Side-chain changes in a minibinder against a fungal SnoaL-like protein

The target is a SnoaL-like domain-containing protein from Leotiomycetes.

Target sequence: MASQEAKQFVSKAWDALWTSDLSTISEFYDESAEMSAFSPPKQTTWKGIDEIKAHCLSLRPVISSKSFTITNLDLVAGDANALYATWEAVWEVKIPGQEAVMEQRGILHCVRKNGKLCVWTMYEDPTPFVAMAMAGQMPSELPK

Starting minibinder sequence: DLLQRAVDETAERFKKQLGVELSEDDFSVEIDDNGNYDVELDEDIDYSSIGDLDKSEAKAYFMFMLQQYEYYFLYNN

All structures here are modeled, and every effect on binding is a prediction drawn from them rather than a measurement.

The first design, R13L/Y61E/L74A, is predicted to bind far more weakly than the template, the best design so far and initially the starting sequence. In the template's first helix, R13 donates a hydrogen bond to the backbone of target M132. In its second, Y61 lies against target P61, V62, I95 and P96, while L74 only grazes target P41. The variant has no reliable placement on the target. Losing a donor and putting a charge against a nonpolar patch are both plausible causes.

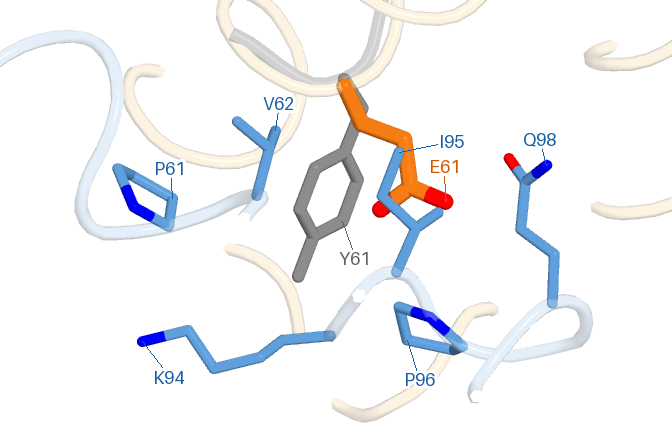
Y61E overlaid on the earlier pose near target P61, V62, I95 and P96, with the old side chain gray, the new one orange and target residues blue. In every panel, a dashed line is a polar contact in that particular model; a bond that most other predictions lack is treated as absent in the text.

For the F64L/Y71R/Y72F design, predicted binding deteriorates sharply, and no dependable complex emerges. All three positions lie on the second helix. Binder F64 sits among target V62, I63, V93, I95, F129 and M132, a hydrophobic pocket that leucine may underfill. Y71 hydrogen bonds to target S39 and touches P126 and F129, while Y72 covers target A133 and M134. The three effects cannot be separated.

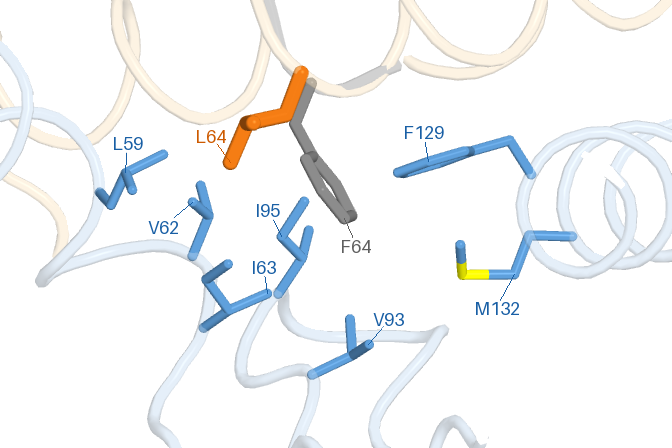
F64L overlaid on the earlier pose among target V62, I63, V93, I95, F129 and M132.

After Y69N, the predicted affinity for the target is lower. The tyrosine, on the second helix, rests against target A133 and Q137, whereas the shorter asparagine keeps no lasting contact. Binder R13 also loses its bond to target M132, and Q17 and Y61 lose contacts with target Q98 and V62, respectively. In this template, the ring may help to seat its neighbors.

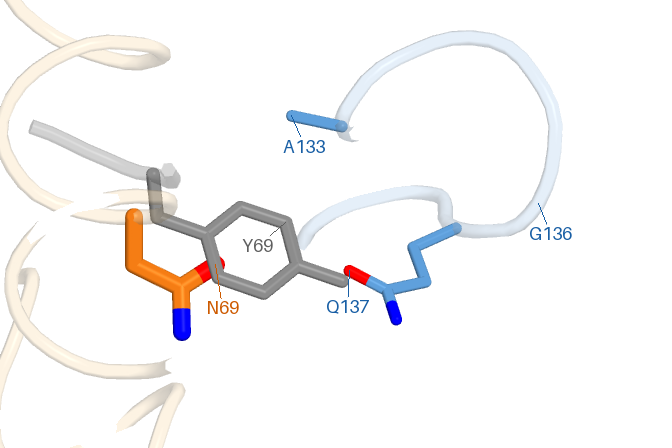
Y69N beside target A133, G136 and Q137.

The R13M design is judged strongly detrimental to predicted binding, and its position on the target becomes uncertain. Methionine retains much of arginine's length but cannot donate a hydrogen bond to the backbone of target M132. Since nothing else is mutated, the result suggests that the binder needs the polar tip of this side chain.

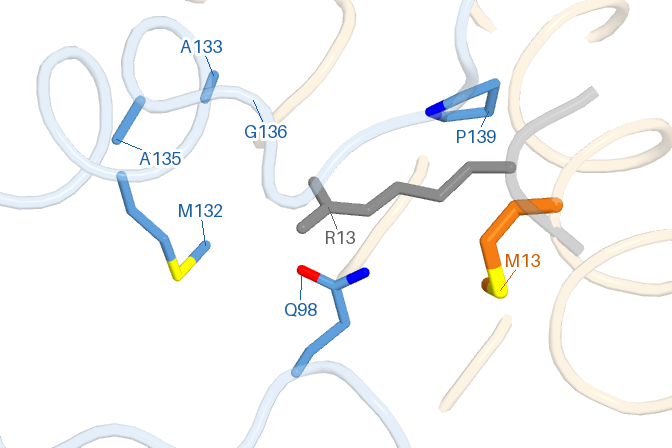
R13M near target Q98, M132 and G136.

For Y69L, binding to the target is expected to deteriorate greatly. The contacts of the tyrosine with target A133 and Q137 give way to a complex that cannot be modeled reliably. Hydrophobicity alone apparently does not replace the ring, although the contacts do not explain why leucine fares worse than asparagine.

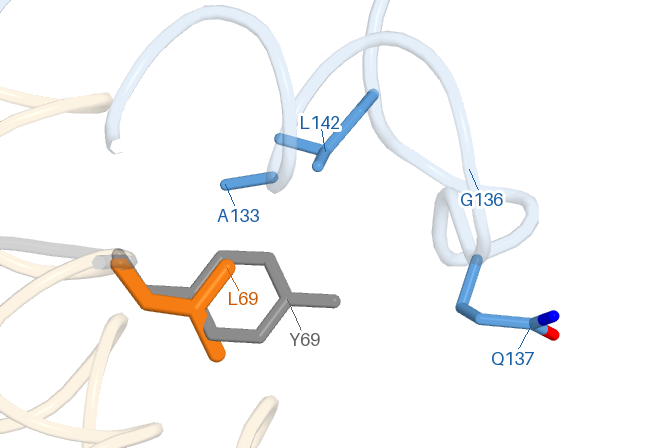
Y69L near target A133, G136 and Q137.

After N34L/Y37K/Y61F, the predicted affinity is lower, and the binding mode is left in doubt. In the template, the loop residue N34 pairs its backbone with that of target T45, and Y37, on the following strand, lies against target K42. Lysine there could repel K42, while phenylalanine at binder position 61 keeps the ring but drops the hydroxyl. No one mutation can be blamed.

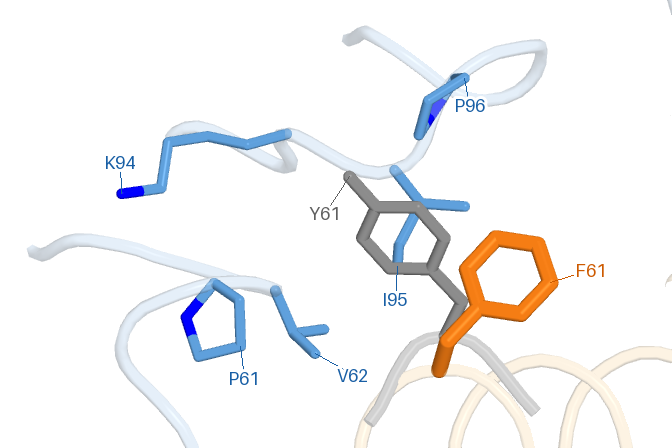
Y61F beside target P61, V62, I95 and P96.

The A60S design is judged beneficial to predicted binding. Alanine at this position on the second helix simply touches target P61. Serine preserves that contact and adds a hydrogen bond to the backbone of target S58, although binder Y61 loses touch with target V62. The gain probably comes from a hydroxyl small enough to reach the backbone without crowding it. A60S is carried forward into the template.

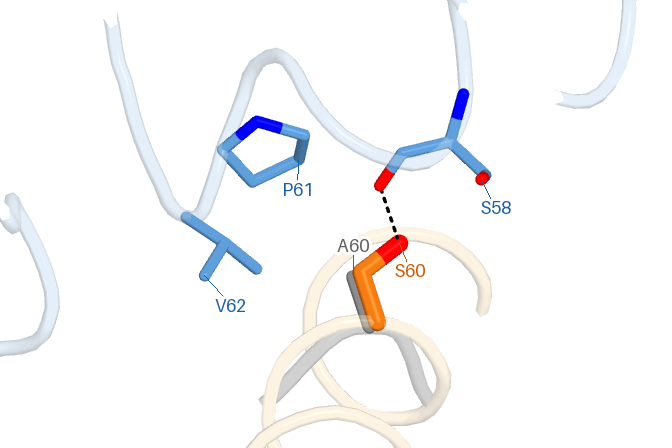
A60S beside target S58, P61 and V62.

For R13Y/E70R/Y71I, predicted binding deteriorates severely, with no trustworthy arrangement of the two chains. The mutations remove the arginine that bonds to target M132, the glutamate that forms a salt bridge with target K42, and the tyrosine that bonds to target F38 and S39. Placing arginine opposite K42 may be costly, but the earlier R13M result suggests that losing R13 could suffice.

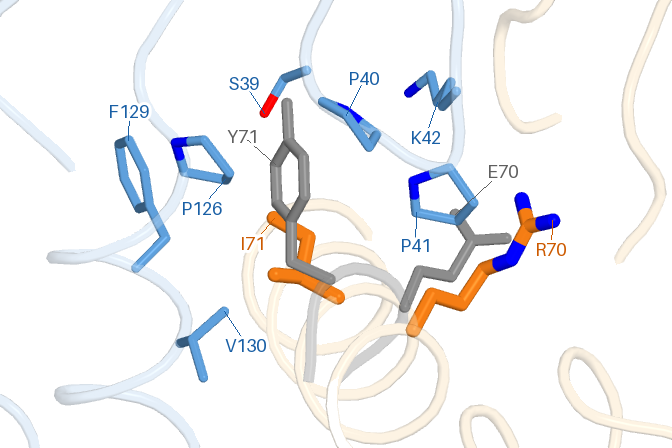
Y71I and E70R near target S39, P40, K42, P126 and F129.

After Q17R, the predicted affinity is much lower. Glutamine, on the first helix, hydrogen bonds to the backbone of target P96 and to Q98, and lies along G97. Arginine bonds to the G97 backbone instead. Binder R13 and Y61 gain contacts, but L18 leaves target P96 and Q68 loses its bond to target Q98. The longer side chain seems to disturb the fit around this target loop.

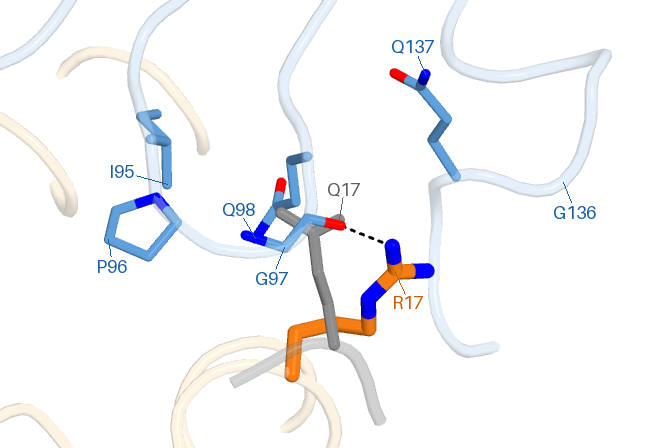
Q17R beside target P96, G97 and Q98.

The Q68A design is judged highly detrimental to predicted binding and yields no convincing complex. Binder Q68, on the second helix, hydrogen bonds to target Q98 while lying across F129, M132 and A133, so it links the target's loop to a neighboring helix. Alanine has neither the amide nor the reach, which probably accounts for the loss.

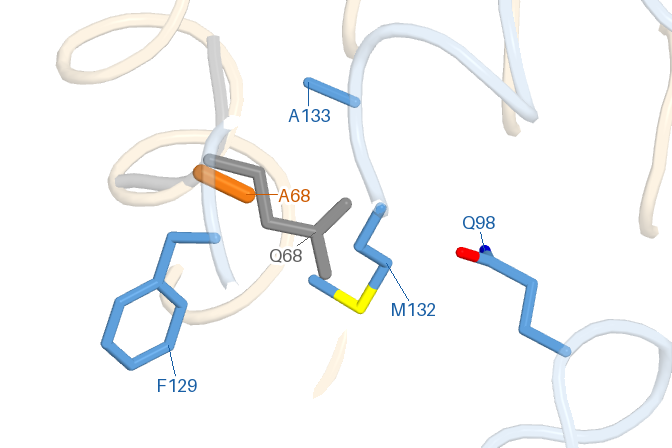
Q68A near target Q98, F129, M132 and A133.

For F64D/Q67M/Q68E, binding is expected to deteriorate drastically, and the binder finds no well-defined position. Aspartate would bury a charge in the hydrophobic pocket occupied by F64. Methionine cannot reproduce the hydrogen bond from Q67 to target S39, and glutamate replaces the neutral amide that meets target Q98. Any of these could contribute.

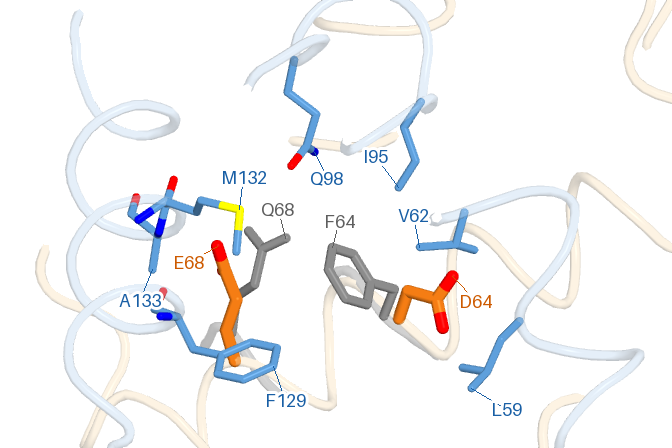
F64D and Q68E overlaid on the earlier pose near target V62, I95, Q98, F129 and M132.

After E9L/G35A/Y71F, the predicted affinity is lower. On the first helix, E9 scarcely reaches target Q137, whereas leucine contacts target P139 and L142. The backbone bond of binder strand position 35 shifts from target T44 to K42. Phenylalanine still touches target S39 and F129 but lacks the tyrosine's hydrogen bonds, and binder R13 loses its bond to target M132. The new nonpolar contacts apparently fail to compensate.

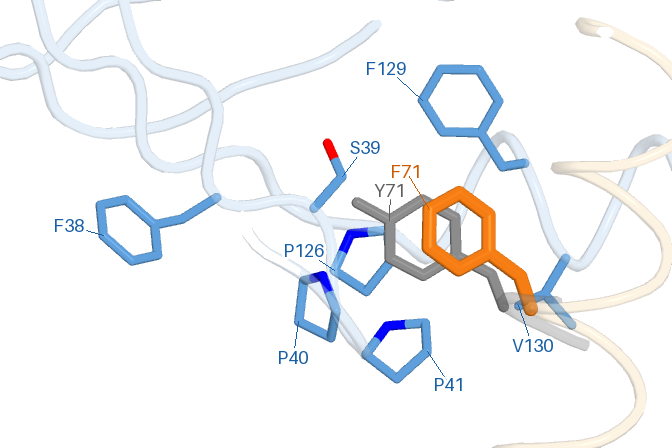
Y71F near target F38, S39, P40 and F129.

The E12K/Y69N/Y71Q design is judged beneficial to predicted binding. Position 12, on the first helix, has no persistent target contact with either residue, and N69 only brushes target A133. Q71 trades the tyrosine's bonds to target F38 and S39 for one to the P40 backbone, while still touching P126. Binder L2 gains contact with target P41 and N34 with T45, although I31 and N36 lose contacts. Because Y69N alone was unfavorable in the starting sequence, the gain presumably depends on the accompanying mutations or the serine at 60. All three mutations enter the template.

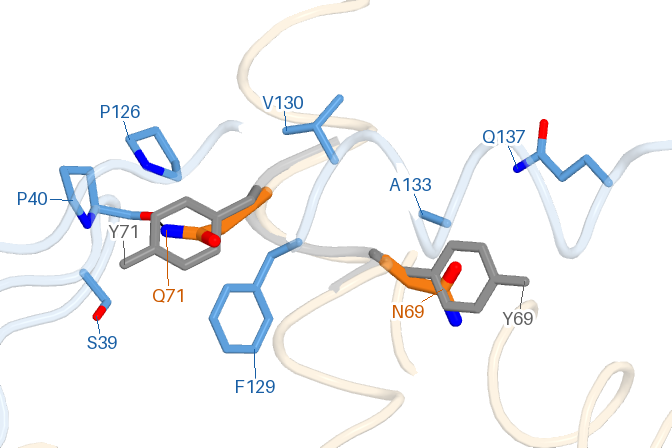
Y71Q and Y69N near target S39, P40, P126 and A133.

For E57D/M65F/Q67M, all on the second helix, predicted binding deteriorates greatly. Aspartate keeps the glutamate's contact with target P61. Phenylalanine presses against target I95, which M65 hardly reaches, and M67 stays beside target F129 but lacks the bond to S39. On the first helix, R13 loses its bond to target M132, and K16 loses those it makes in the template to the backbone of target G136 and M138. The changes thus seem to unsettle both helices.

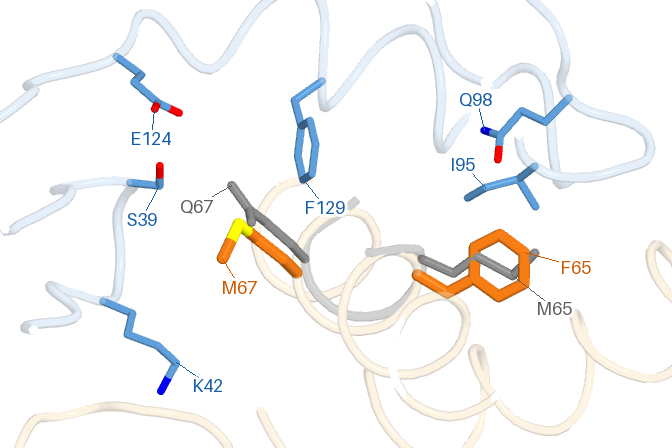
Q67M and M65F near target S39, I95, Q98 and F129.

After Q17R, now made in the updated template, the predicted affinity is much lower. Arginine abandons target P96, G97 and Q98 and bonds to the backbone of A135, G136 and M138. Binder M65 and Q71 gain contacts, but both R13 and F64 lose hold of target M132. In both templates the bond to P96 disappears, suggesting that additional hydrogen bonds elsewhere do not replace it.

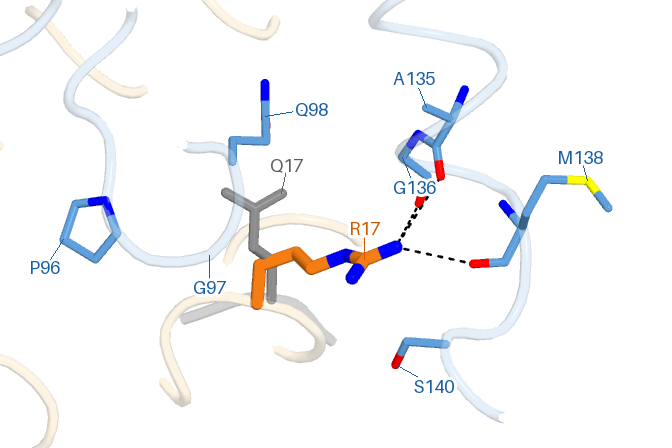
Q17R between target P96 to Q98 and A135, G136 and M138.

The Y75Q design is judged detrimental to predicted binding. Near the end of the second helix, the tyrosine lies against target P126. Glutamine touches target V130 instead, and binder Q71 gains contact with target F129. An aromatic face commonly sits well against a proline ring, and a flexible amide is probably a poorer partner.

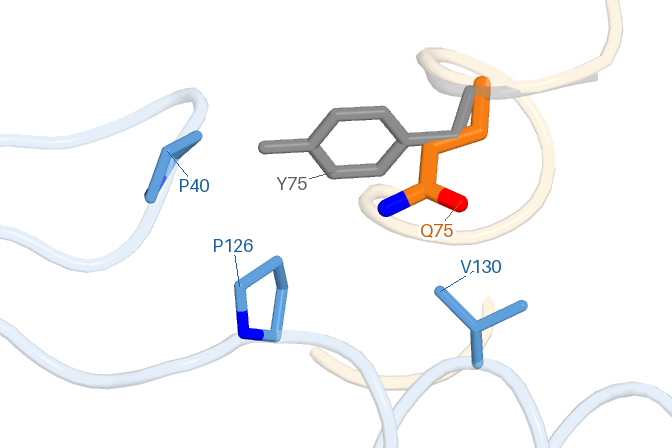
Y75Q near target P40, P126 and V130.

For E9G/Q17R/Q68A, binding is expected to deteriorate substantially. Glycine gives up the marginal contact with target Q137 and may destabilize the first helix. R17 touches target Q98 and bonds to the A135 backbone rather than to P96, while A68 retains only target F129. The backbone bond from binder G35 to target T44 and both K16 bonds also disappear. The result agrees with the separate losses predicted for Q17R and Q68A.

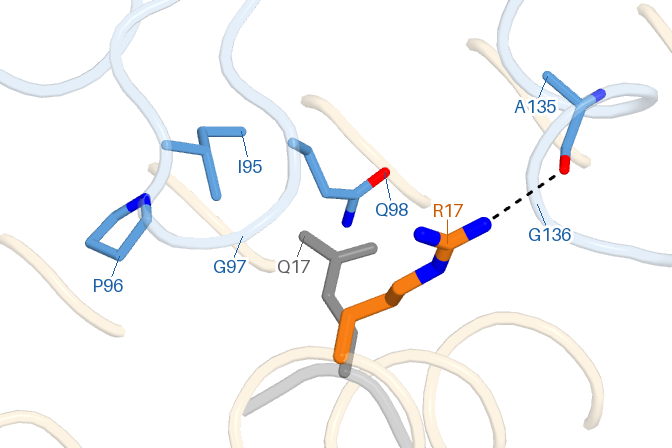
Q17R near target P96, G97, Q98 and A135.

After E57D/Q67M/Y75Q, the predicted affinity is far lower. D57 still meets target P61, M67 keeps target F129 without bonding to S39, and Q75 moves from target P126 to V130. Binder G35 and N36 gain hydrogen bonds, but L2 leaves target P41, and R13 and K16 lose their bonds to target M132 and M138. The loss exceeds that of Y75Q alone, implicating E57D, Q67M or their combination.

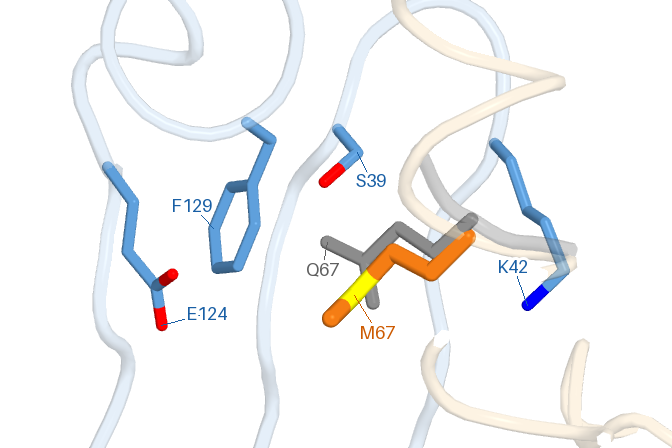
Q67M near target S39, K42 and F129.

The M65F design is judged strongly detrimental to predicted binding. Methionine lies just within reach of target I95 and Q98, and phenylalanine makes firmer contact with I95. Binder N36 and Y75 also gain contacts, yet R13 and F64 both lose target M132, and N34 loses a bond to target T45. The rigid ring may displace the adjacent F64. This mutation could also explain much of the loss in E57D/M65F/Q67M.

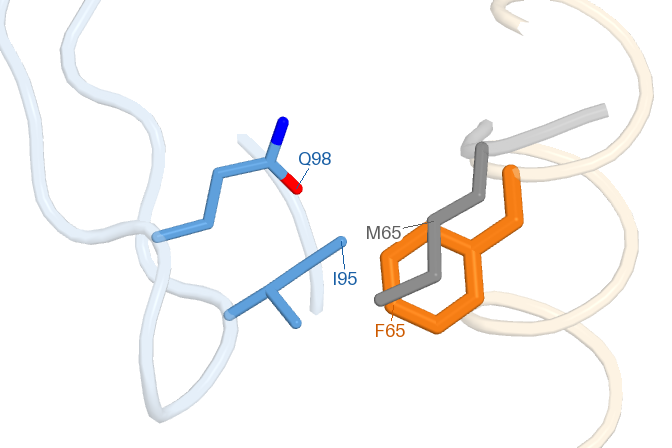
M65F beside target I95 and Q98.

The best design overall is therefore E12K/A60S/Y69N/Y71Q. It is predicted to bind far better than the starting sequence, and its interface is modeled with confidence.

Final minibinder sequence: DLLQRAVDETAKRFKKQLGVELSEDDFSVEIDDNGNYDVELDEDIDYSSIGDLDKSEAKSYFMFMLQQNEQYFLYNN

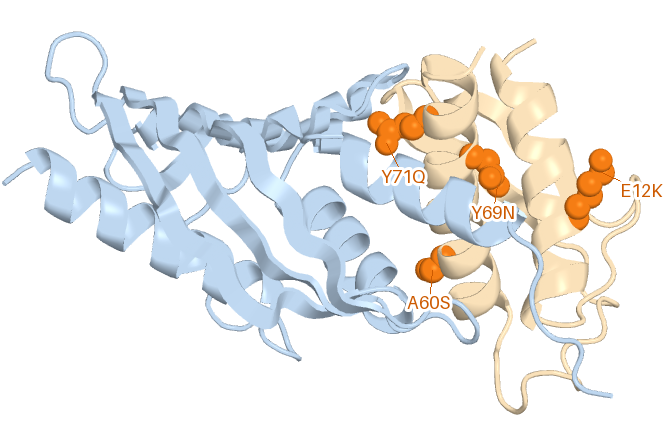
The final complex, with the target pale blue, the binder pale orange and the side chains that differ from the start as orange spheres.

The predictions favor a binder whose second helix covers the target's nonpolar surface with aromatic residues. F64 occupies the pocket around target V62, I95, F129 and M132, Y61 lies between target P61 and P96, Y72 covers target A133 and M134, and Y75 meets target P126. Of these, only Y75 is tested alone, so the case for the others rests on their contacts and on combined mutations.

Around this core, the models favor hydrogen-bond donors of suitable length, many directed at the target backbone. Single mutations support arginine at binder position 13 for target M132, glutamine at 17 for P96, serine at 60 for S58, and glutamine at 68 for the Q98 side chain. Binder K16, Q67 and Q71, together with backbone bonds from N34 and G35 to target T45 and T44, complete the network, though their individual contributions are unresolved.

The predictions disfavor removing these donors, lengthening position 17 to arginine, placing phenylalanine at 65 and, less certainly, introducing charge into the hydrophobic core. Position 69 depends on context, with asparagine appearing in an improved design only alongside other mutations. A new contact seems worth little when it costs established ones, especially the bond from binder R13 to target M132, whose loss recurs among the designs predicted to bind more weakly.